# Redesigning a minibinder against a Cytophagales STAS/SEC14 domain-containing protein

The target is a STAS/SEC14 domain-containing protein from Cytophagales.

Target sequence: MQDTFSNKIVNIGYDAKLQIMRINYKGFGVSELYREAVTKSFEIAYKYLCNRWLITQAEFRGVSPQDSHWLTNEWGPYIAAKYKEKGIARRKTAVVKADNVFTDYIAEKVAEGLQNSEECQFFDNEEAALAWLLA

Starting binder sequence: RSKFEEVSEDFRDGEISLEEAREELGEIVDNHPKANELEKLFDNLMDVVENPDVTNDFAYSNMLFFYKEFIQ

Here is the predicted structure of the unmutated complex.
């Protein structure tokens, strides 16, 4: 993996072999750390012109509604505009579900709010997510 | 305002303990028409909010999301 970034809640890297972003969330999405994570994810993805994102969140426990609102109303549209400006294909995101049903519902609502900015699907395991993401 | 929202606010403001909030919110969920469907979701909400690393504001935000999505 290239151009890795980590904080208390995330591990991020670019997988050059598959040409995908790998983003693994864990723990609790405290606002400062979560916004750092999504900002770094964009910076790395934009550097590599990468539109295929794999998010794994088995150990993730959620984010605040305030951060969800910011993500859907500000960050998502901003990323989509930057991708269009650079000629990068529309973002395609595969999410491997958490082991917490409530966390998964939050993530699904976020994905609904982002449907104009990306194509997103949820999977029970990484193998299924990768198969869809690379198809 | 619903009872669920009042309990959640009382917890946010430090007027009741998390244990008291869990008991009162749990009773509301148990009496909901969709109680069977909500049981696991509520248990998983409690897994989020009972972690010592979360703030009352973070916990409150998740309680309110649960209310708006599943109770209301």
């Amino acid at each position: 993996m290239q151009d890795t970034f980590s904080n208390k809640i995330v591990n991020i890297g670019y997988d050059a072999k598959l040409q995908i972003m790998r983003i693994n969330y864990k723990g609790f999405g405290v606002s400062e750390l979560y916004r750092e994570a999504v900002t770094k994810s964009f910076e790395i993805a934009y550097k590599y012109l990468c539109n295929r994102w794999l998010i794994t969140q088995a150990e993730f426990r959620g984010v605040s509604p305030q951060d969800s609102h910011w993500l859907t109303n500000e960050w998502g549209p901003y990323i989509a505009a930057k991708y269009k400006e650079k000629g990068i294909a529309r973002r395609k995101t595969a999410v491997v579900k958490a082991d917490n049903v409530f966390t998964d519902y939050i993530a699904e609502k976020v994905a609904e709010g982002l449907q104009n900015s990306e194509e997103c699907q949820f999977f029970d395991n990484e193998e299924a997510a990768l198969a869809w993401l690379l198809a | 305002r619903s009872k669920f929202e009042e309990v959640s606010e009382d917890f946010r403001d430090g007027e009741i303990s998390l244990e008291e909030a869990r008991e009162e919110l749990g009773e509301i969920v148990d009496n909901h028409p969709k109680a069977n469907e909500l049981e696991k979701l509520f248990d998983n909400l409690m897994d989020v909010v009972e972690n010592p690393d979360v703030t009352n504001d973070f916990a409150y935000s998740n309680m309110l999301f649960f209310y708006k999505e599943f109770i209301q």

All structures here are computed, and whether a change strengthens, weakens or maintains binding is likewise a prediction, not a measurement.

## Binder helices 3 and 4, facing target N100 to K109

Round 1 tests N44→T/S61→Y/E69→D. Binder N44, in helix 3, hydrogen-bonds to target N100 and the backbone of V101, and rests against F102. In helix 4, S61 touches target P65 and E69 forms a salt bridge with target K109. The variant is predicted to bind worse, and its placement on the target is uncertain. Threonine and aspartate may reach the old polar partners less easily, but no single change can be blamed. The starting design remains the current lead.

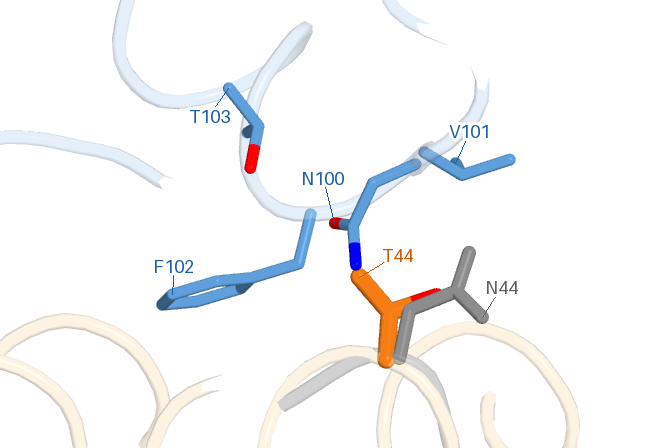
N44→T, with the variant laid onto the earlier pose near target N100, V101, F102 and T103; in the close-ups the old side chain is gray, the new one orange and target residues blue. The close-ups each come from a single predicted structure, whose polar contacts are dashed; some don't hold up in repeat predictions, and the text doesn't count them.

Round 2 makes N62→E in helix 4, where the asparagine lies against target F102. The change is predicted to be deleterious, and again no reliable pose emerges. A plausible reason is the cost of putting a charge beside a nonpolar ring. N62 stays.

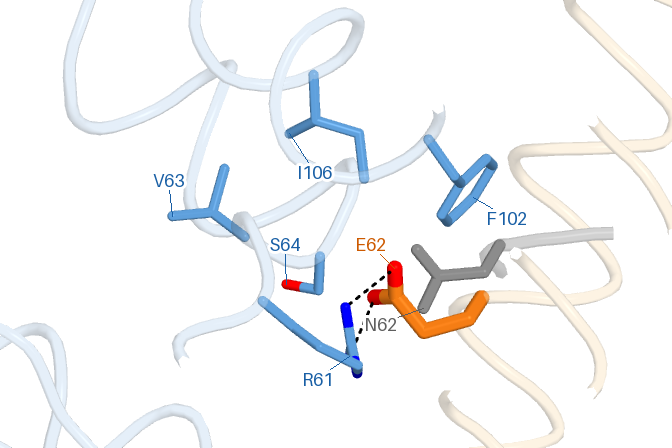
N62→E, with target R61, V63, S64, F102 and I106.

Round 3 tries F65→M. This helix 4 phenylalanine sits among target P65, F102, I106 and K109. The modelled interface deteriorates, and the lead is unchanged. The pose is too uncertain to read contacts from, though a flexible methionine may fill this broad site less well than a flat ring.

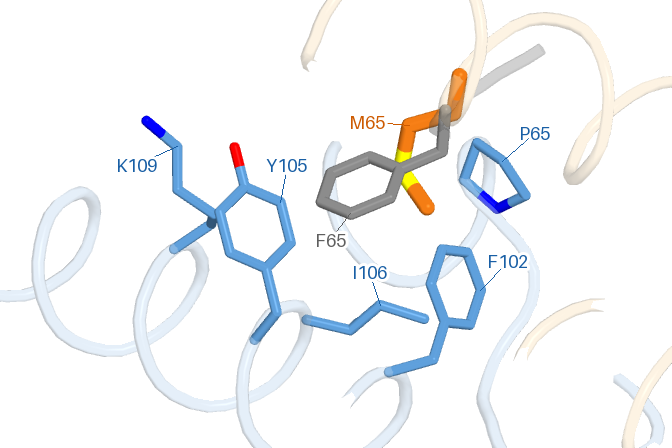
F65→M, with target P65, F102, Y105, I106 and K109.

## The loop at target F28 and its flanking helices

Round 4 introduces N51→H in the binder loop between helices 3 and 4, where the asparagine touches target F28. The modelled interface improves greatly, and this design becomes the current lead. H51 meets the same partner, while binder N44 gains packing against target V101. The imidazole probably offers F28 a better surface, flat and aromatic yet polar enough for a loop.

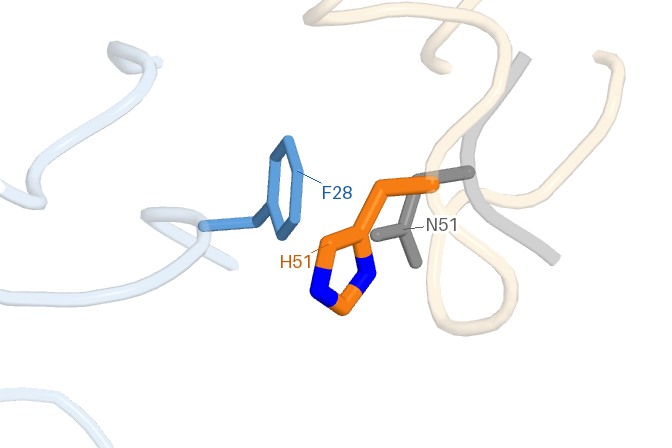
N51→H beside target F28.

Round 5 returns to the binder residue facing target F102 with N62→L. Binding is predicted to be much worse, so N62 is retained. Leucine still contacts F102, and the contacts do not explain the loss. Simply making this position hydrophobic appears to be insufficient.

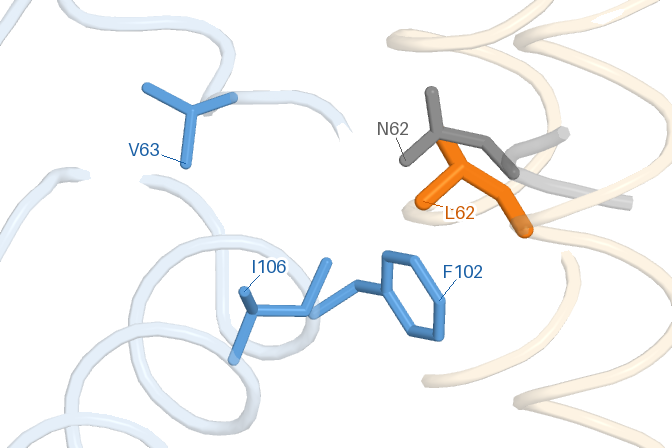
N62→L, with target V63, F102 and I106.

Round 6 makes E37→Q at a helix 3 position that has no persistent contact with the target. The change is predicted to be neutral and is not carried forward. Glutamine also stays clear of the target, which is probably why removing the charge matters little.

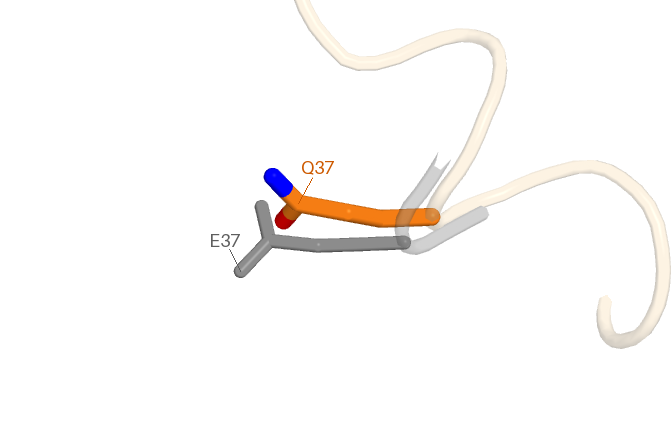
E37→Q, with no target residue near enough to be drawn.

Round 7 combines V48→T/F58→L/E69→Y. Binder V48 lies against target F28 and R61, and F58 against target F28 and V63. In the current lead, E69 packs against target Y105 and hydrogen-bonds to it. The combination is predicted to impair binding severely, and the model cannot place it with confidence. Disturbed packing around F28 and removal of the carboxylate beside Y105 are both possible causes. All three changes are dropped.

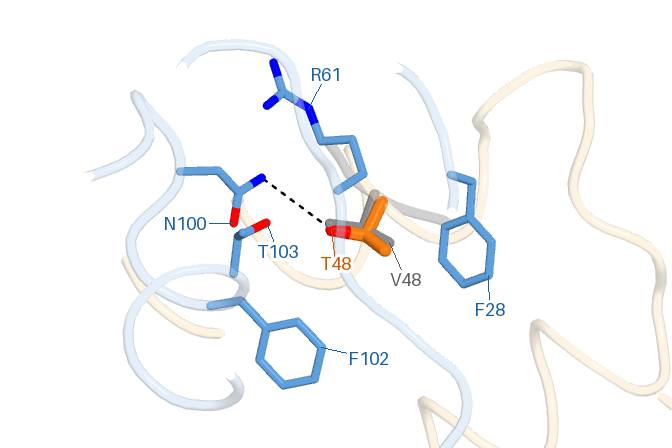
V48→T, with target F28, R61, N100, F102 and T103.

## The binder surface around target F102 and Y105

Round 8 pairs D57→E/N62→L in helix 4. Binder D57 has no lasting target contact, and N62 touches target F102. The pair is predicted to bind worse, leaving the lead as it is. E57 finds no partner and L62 stays against F102. Given round 5, the leucine is the likelier cause.

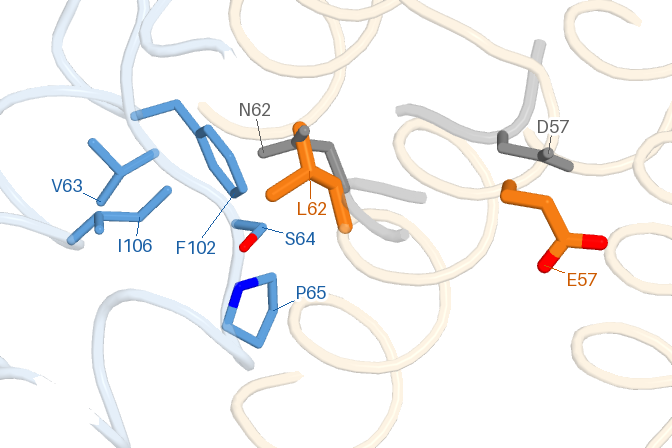
D57→E/N62→L, with target V63, S64, P65, F102 and I106.

Round 9 tests L45→S/V48→T in helix 3, where L45 contacts target F102 and V48 contacts target F28 and R61. Predicted binding is essentially unchanged, and the pair is not adopted. S45 still touches F102, while T48 keeps R61 but no longer meets F28. These positions seem to tolerate small polar side chains, at least together, which makes T48 a less likely culprit in round 7.

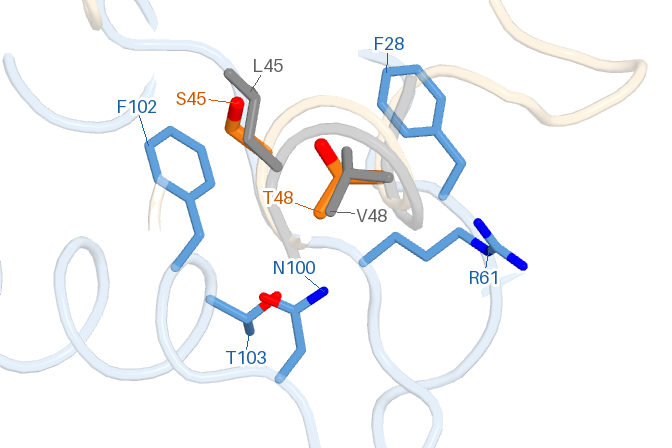
L45→S/V48→T, with target F28, R61, N100, F102 and T103.

Round 10 brings together N44→D/N62→F/F65→W. In the lead, binder N44 packs and hydrogen-bonds at target N100 and V101, N62 touches F102, and F65 lies against F102, Y105 and I106. The set is predicted to be beneficial, and all three changes enter the new lead.

D44 preserves the asparagine's hydrogen bonds, F62 spreads across target F28, P65, F102 and I106, and W65 extends to K109. Binder D47 gains a salt bridge with target R61 and a hydrogen bond to N100, and binder L41 reaches F102. Meanwhile, binder V48 leaves F28 and F58 leaves V63. A ring at 62 may bridge nonpolar patches that leucine could not, but this round cannot assign credit to any one change.

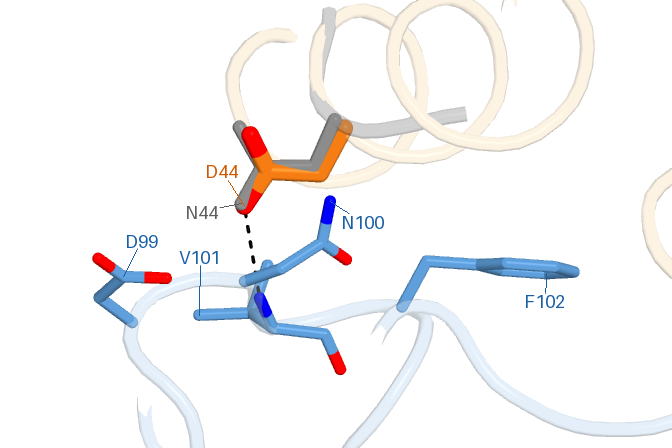
N44→D, with target D99, N100, V101 and F102.

Round 11 makes E69→V, replacing the binder glutamate that packs against and hydrogen-bonds to target Y105. The modelled interface deteriorates sharply, so E69 stays. Valine still touches the tyrosine but cannot accept a hydrogen bond. Farther away, binder L41 loses F102 and D44 loses its packing on V101. The polar contact probably helps hold helix 4 in position, and a branched valine also suits a helix less well.

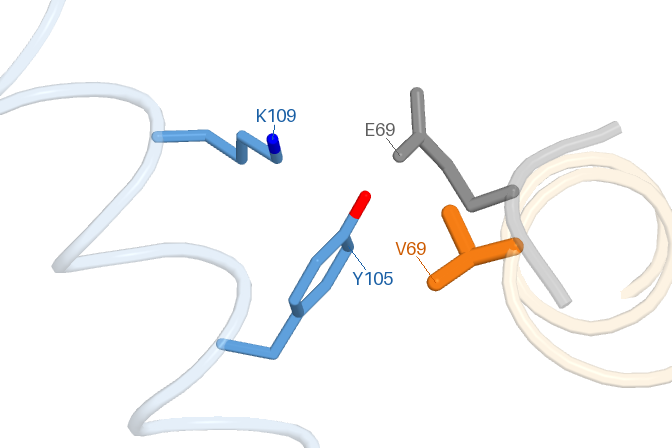
E69→V, with target Y105 and K109.

Round 12 applies S61→Y/W65→F. Binder S61 touches target P65, and W65 covers F102, Y105, I106 and K109. This variant is predicted to bind much better and takes over as the current lead.

Y61 lies against target P65, and the restored F65 keeps F102, Y105 and I106 while giving up K109. Binder F58 now meets target P65 as F62 leaves it, and binder L41 and V48 lose touch with F102. Aromatic rings often pack well on proline, and phenylalanine may crowd F62 less than tryptophan does, but the two effects cannot be separated. Y61 was also part of round 1, a reminder that a change can be useful or harmless within an unfavorable set.

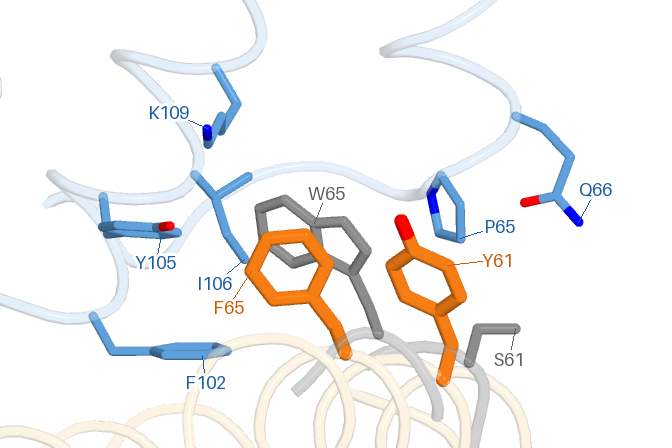
S61→Y/W65→F, with target P65, Q66, F102, Y105, I106 and K109.

## Binder helix 3 at target N100 and V101

Round 13 tests the reversion D44→N. The binder aspartate packs against target N100 and V101 and makes backbone hydrogen bonds with both. The reversion is predicted to be strongly deleterious, and D44 is kept.

N44 retains those hydrogen bonds but no longer packs on V101. Binder D47 loses its links to target R61 and N100, F58 loses target P65, and H51 picks up target G27. This isolates a predicted benefit of aspartate in the present background. Its charge may suit the backbone amides at the start of the target helix beginning at V101, seating helix 3 so that D47 reaches its partners.

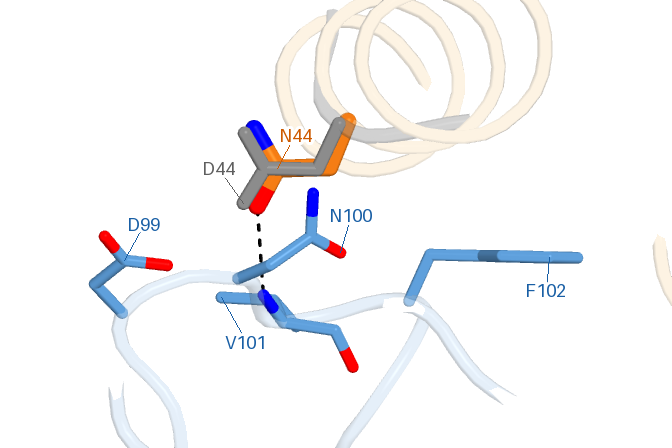
D44→N, with target D99, N100, V101 and F102.

Round 14 makes L41→D, where the binder leucine rests on target V101. The change is predicted to impair binding heavily and is discarded. D41 only grazes V101, and neighboring binder K40 loses that contact too. The valine probably needs a nonpolar partner with enough reach, whereas aspartate is short and charged.

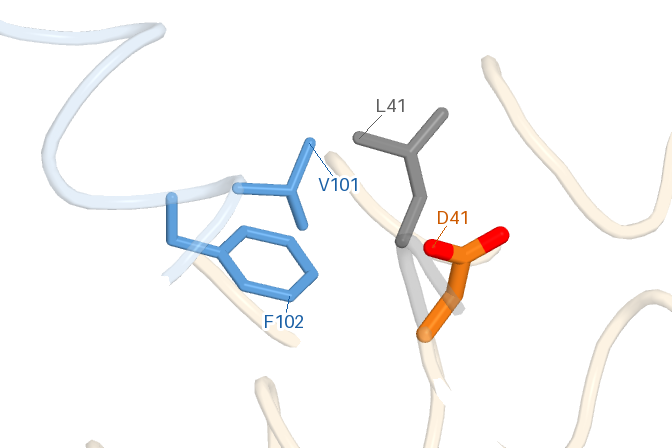
L41→D, with target V101 and F102.

## Contacts around target F28, P65, V101 and Y105

Round 15 tries F58→V in helix 4, where the ring contacts target F28, S64 and P65. The modelled interface improves, making this the current lead. V58 keeps F28 and P65 and releases S64. With aromatic residues now at 61 and 62, a compact side chain may fit more comfortably. The leucine of round 7 was tested without those neighbors and alongside other changes, so it says little about this.

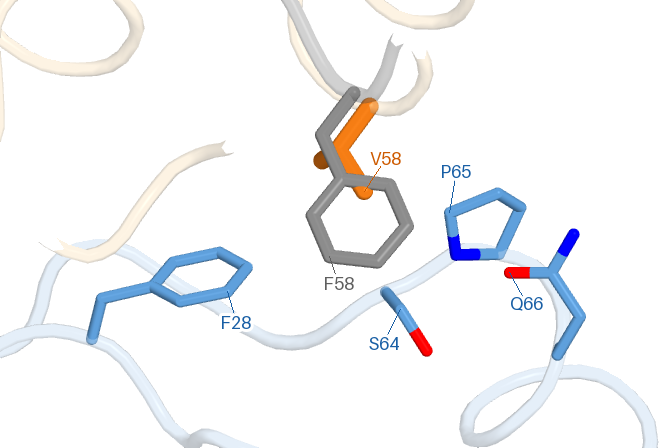
F58→V, with target F28, S64, P65 and Q66.

Round 16 combines L41→A/V54→I/E69→I. Binder L41 contacts target V101, loop residue V54 contacts F28, and E69 hydrogen-bonds to Y105. The variant is predicted to bind far worse, and none of its changes is kept.

A41 only brushes V101 and F102, I54 stays on F28, and I69 touches Y105 without a hydrogen bond. Binder D47 also loses its bond to N100, and D53 its packing on F28. The losses at 41 and 69 echo rounds 14 and 11 and are the likely causes, while the effect of I54 is unknown.

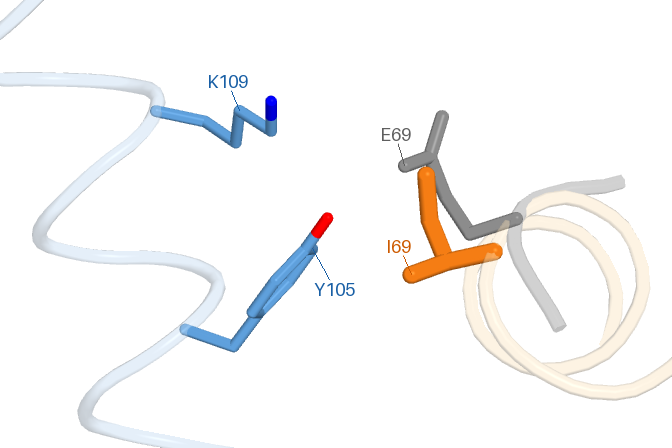
E69→I, with target Y105 and K109.

## What the target favors

The best design overall comes from round 15 and carries N44→D/N51→H/F58→V/S61→Y/N62→F. It is predicted to bind far better than the starting design, with a confidently modelled interface.

Final binder sequence: RSKFEEVSEDFRDGEISLEEAREELGEIVDNHPKANELEKLFDDLMDVVEHPDVTNDVAYYFMLFFYKEFIQ

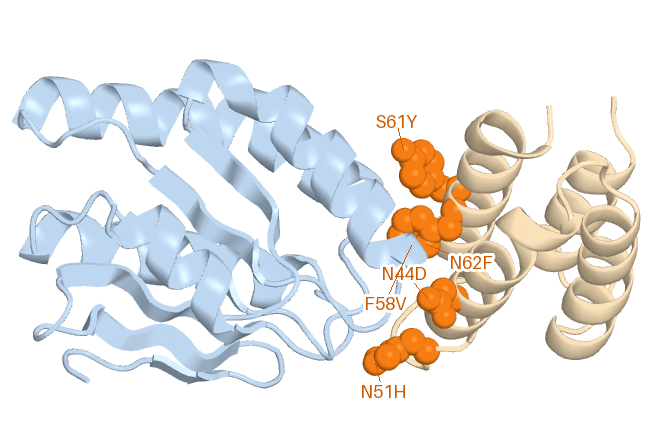
The final complex, with the target in pale blue, the binder in pale orange and side chains that differ from the start as orange spheres.

The predictions favor an aromatic face on binder helix 4. F62 spans target F28 and F102, F65 covers F102, Y105 and I106, and Y61 rests on target P65, although F62 and Y61 were never tested alone. Binder F66 and F70, which were not varied, complete this face. Around target F28, histidine is preferred to asparagine at binder position 51, and a compact valine to phenylalanine at 58. Target V101 is best served by a substantial nonpolar residue such as binder L41.

Acidic binder residues supply the polar contacts. D44 engages the N100–V101 backbone, and E69 hydrogen-bonds to Y105. D47 pairs with target R61 and N100, and D53 with target K8, though neither was varied.

The predictions argue against short or charged residues at binder position 41, asparagine in place of D44, glutamate or leucine at 62, methionine at 65, and nonpolar replacements for E69. Tryptophan shows no clear advantage at 65. Position 37, and positions 45 and 48 together, appear more forgiving.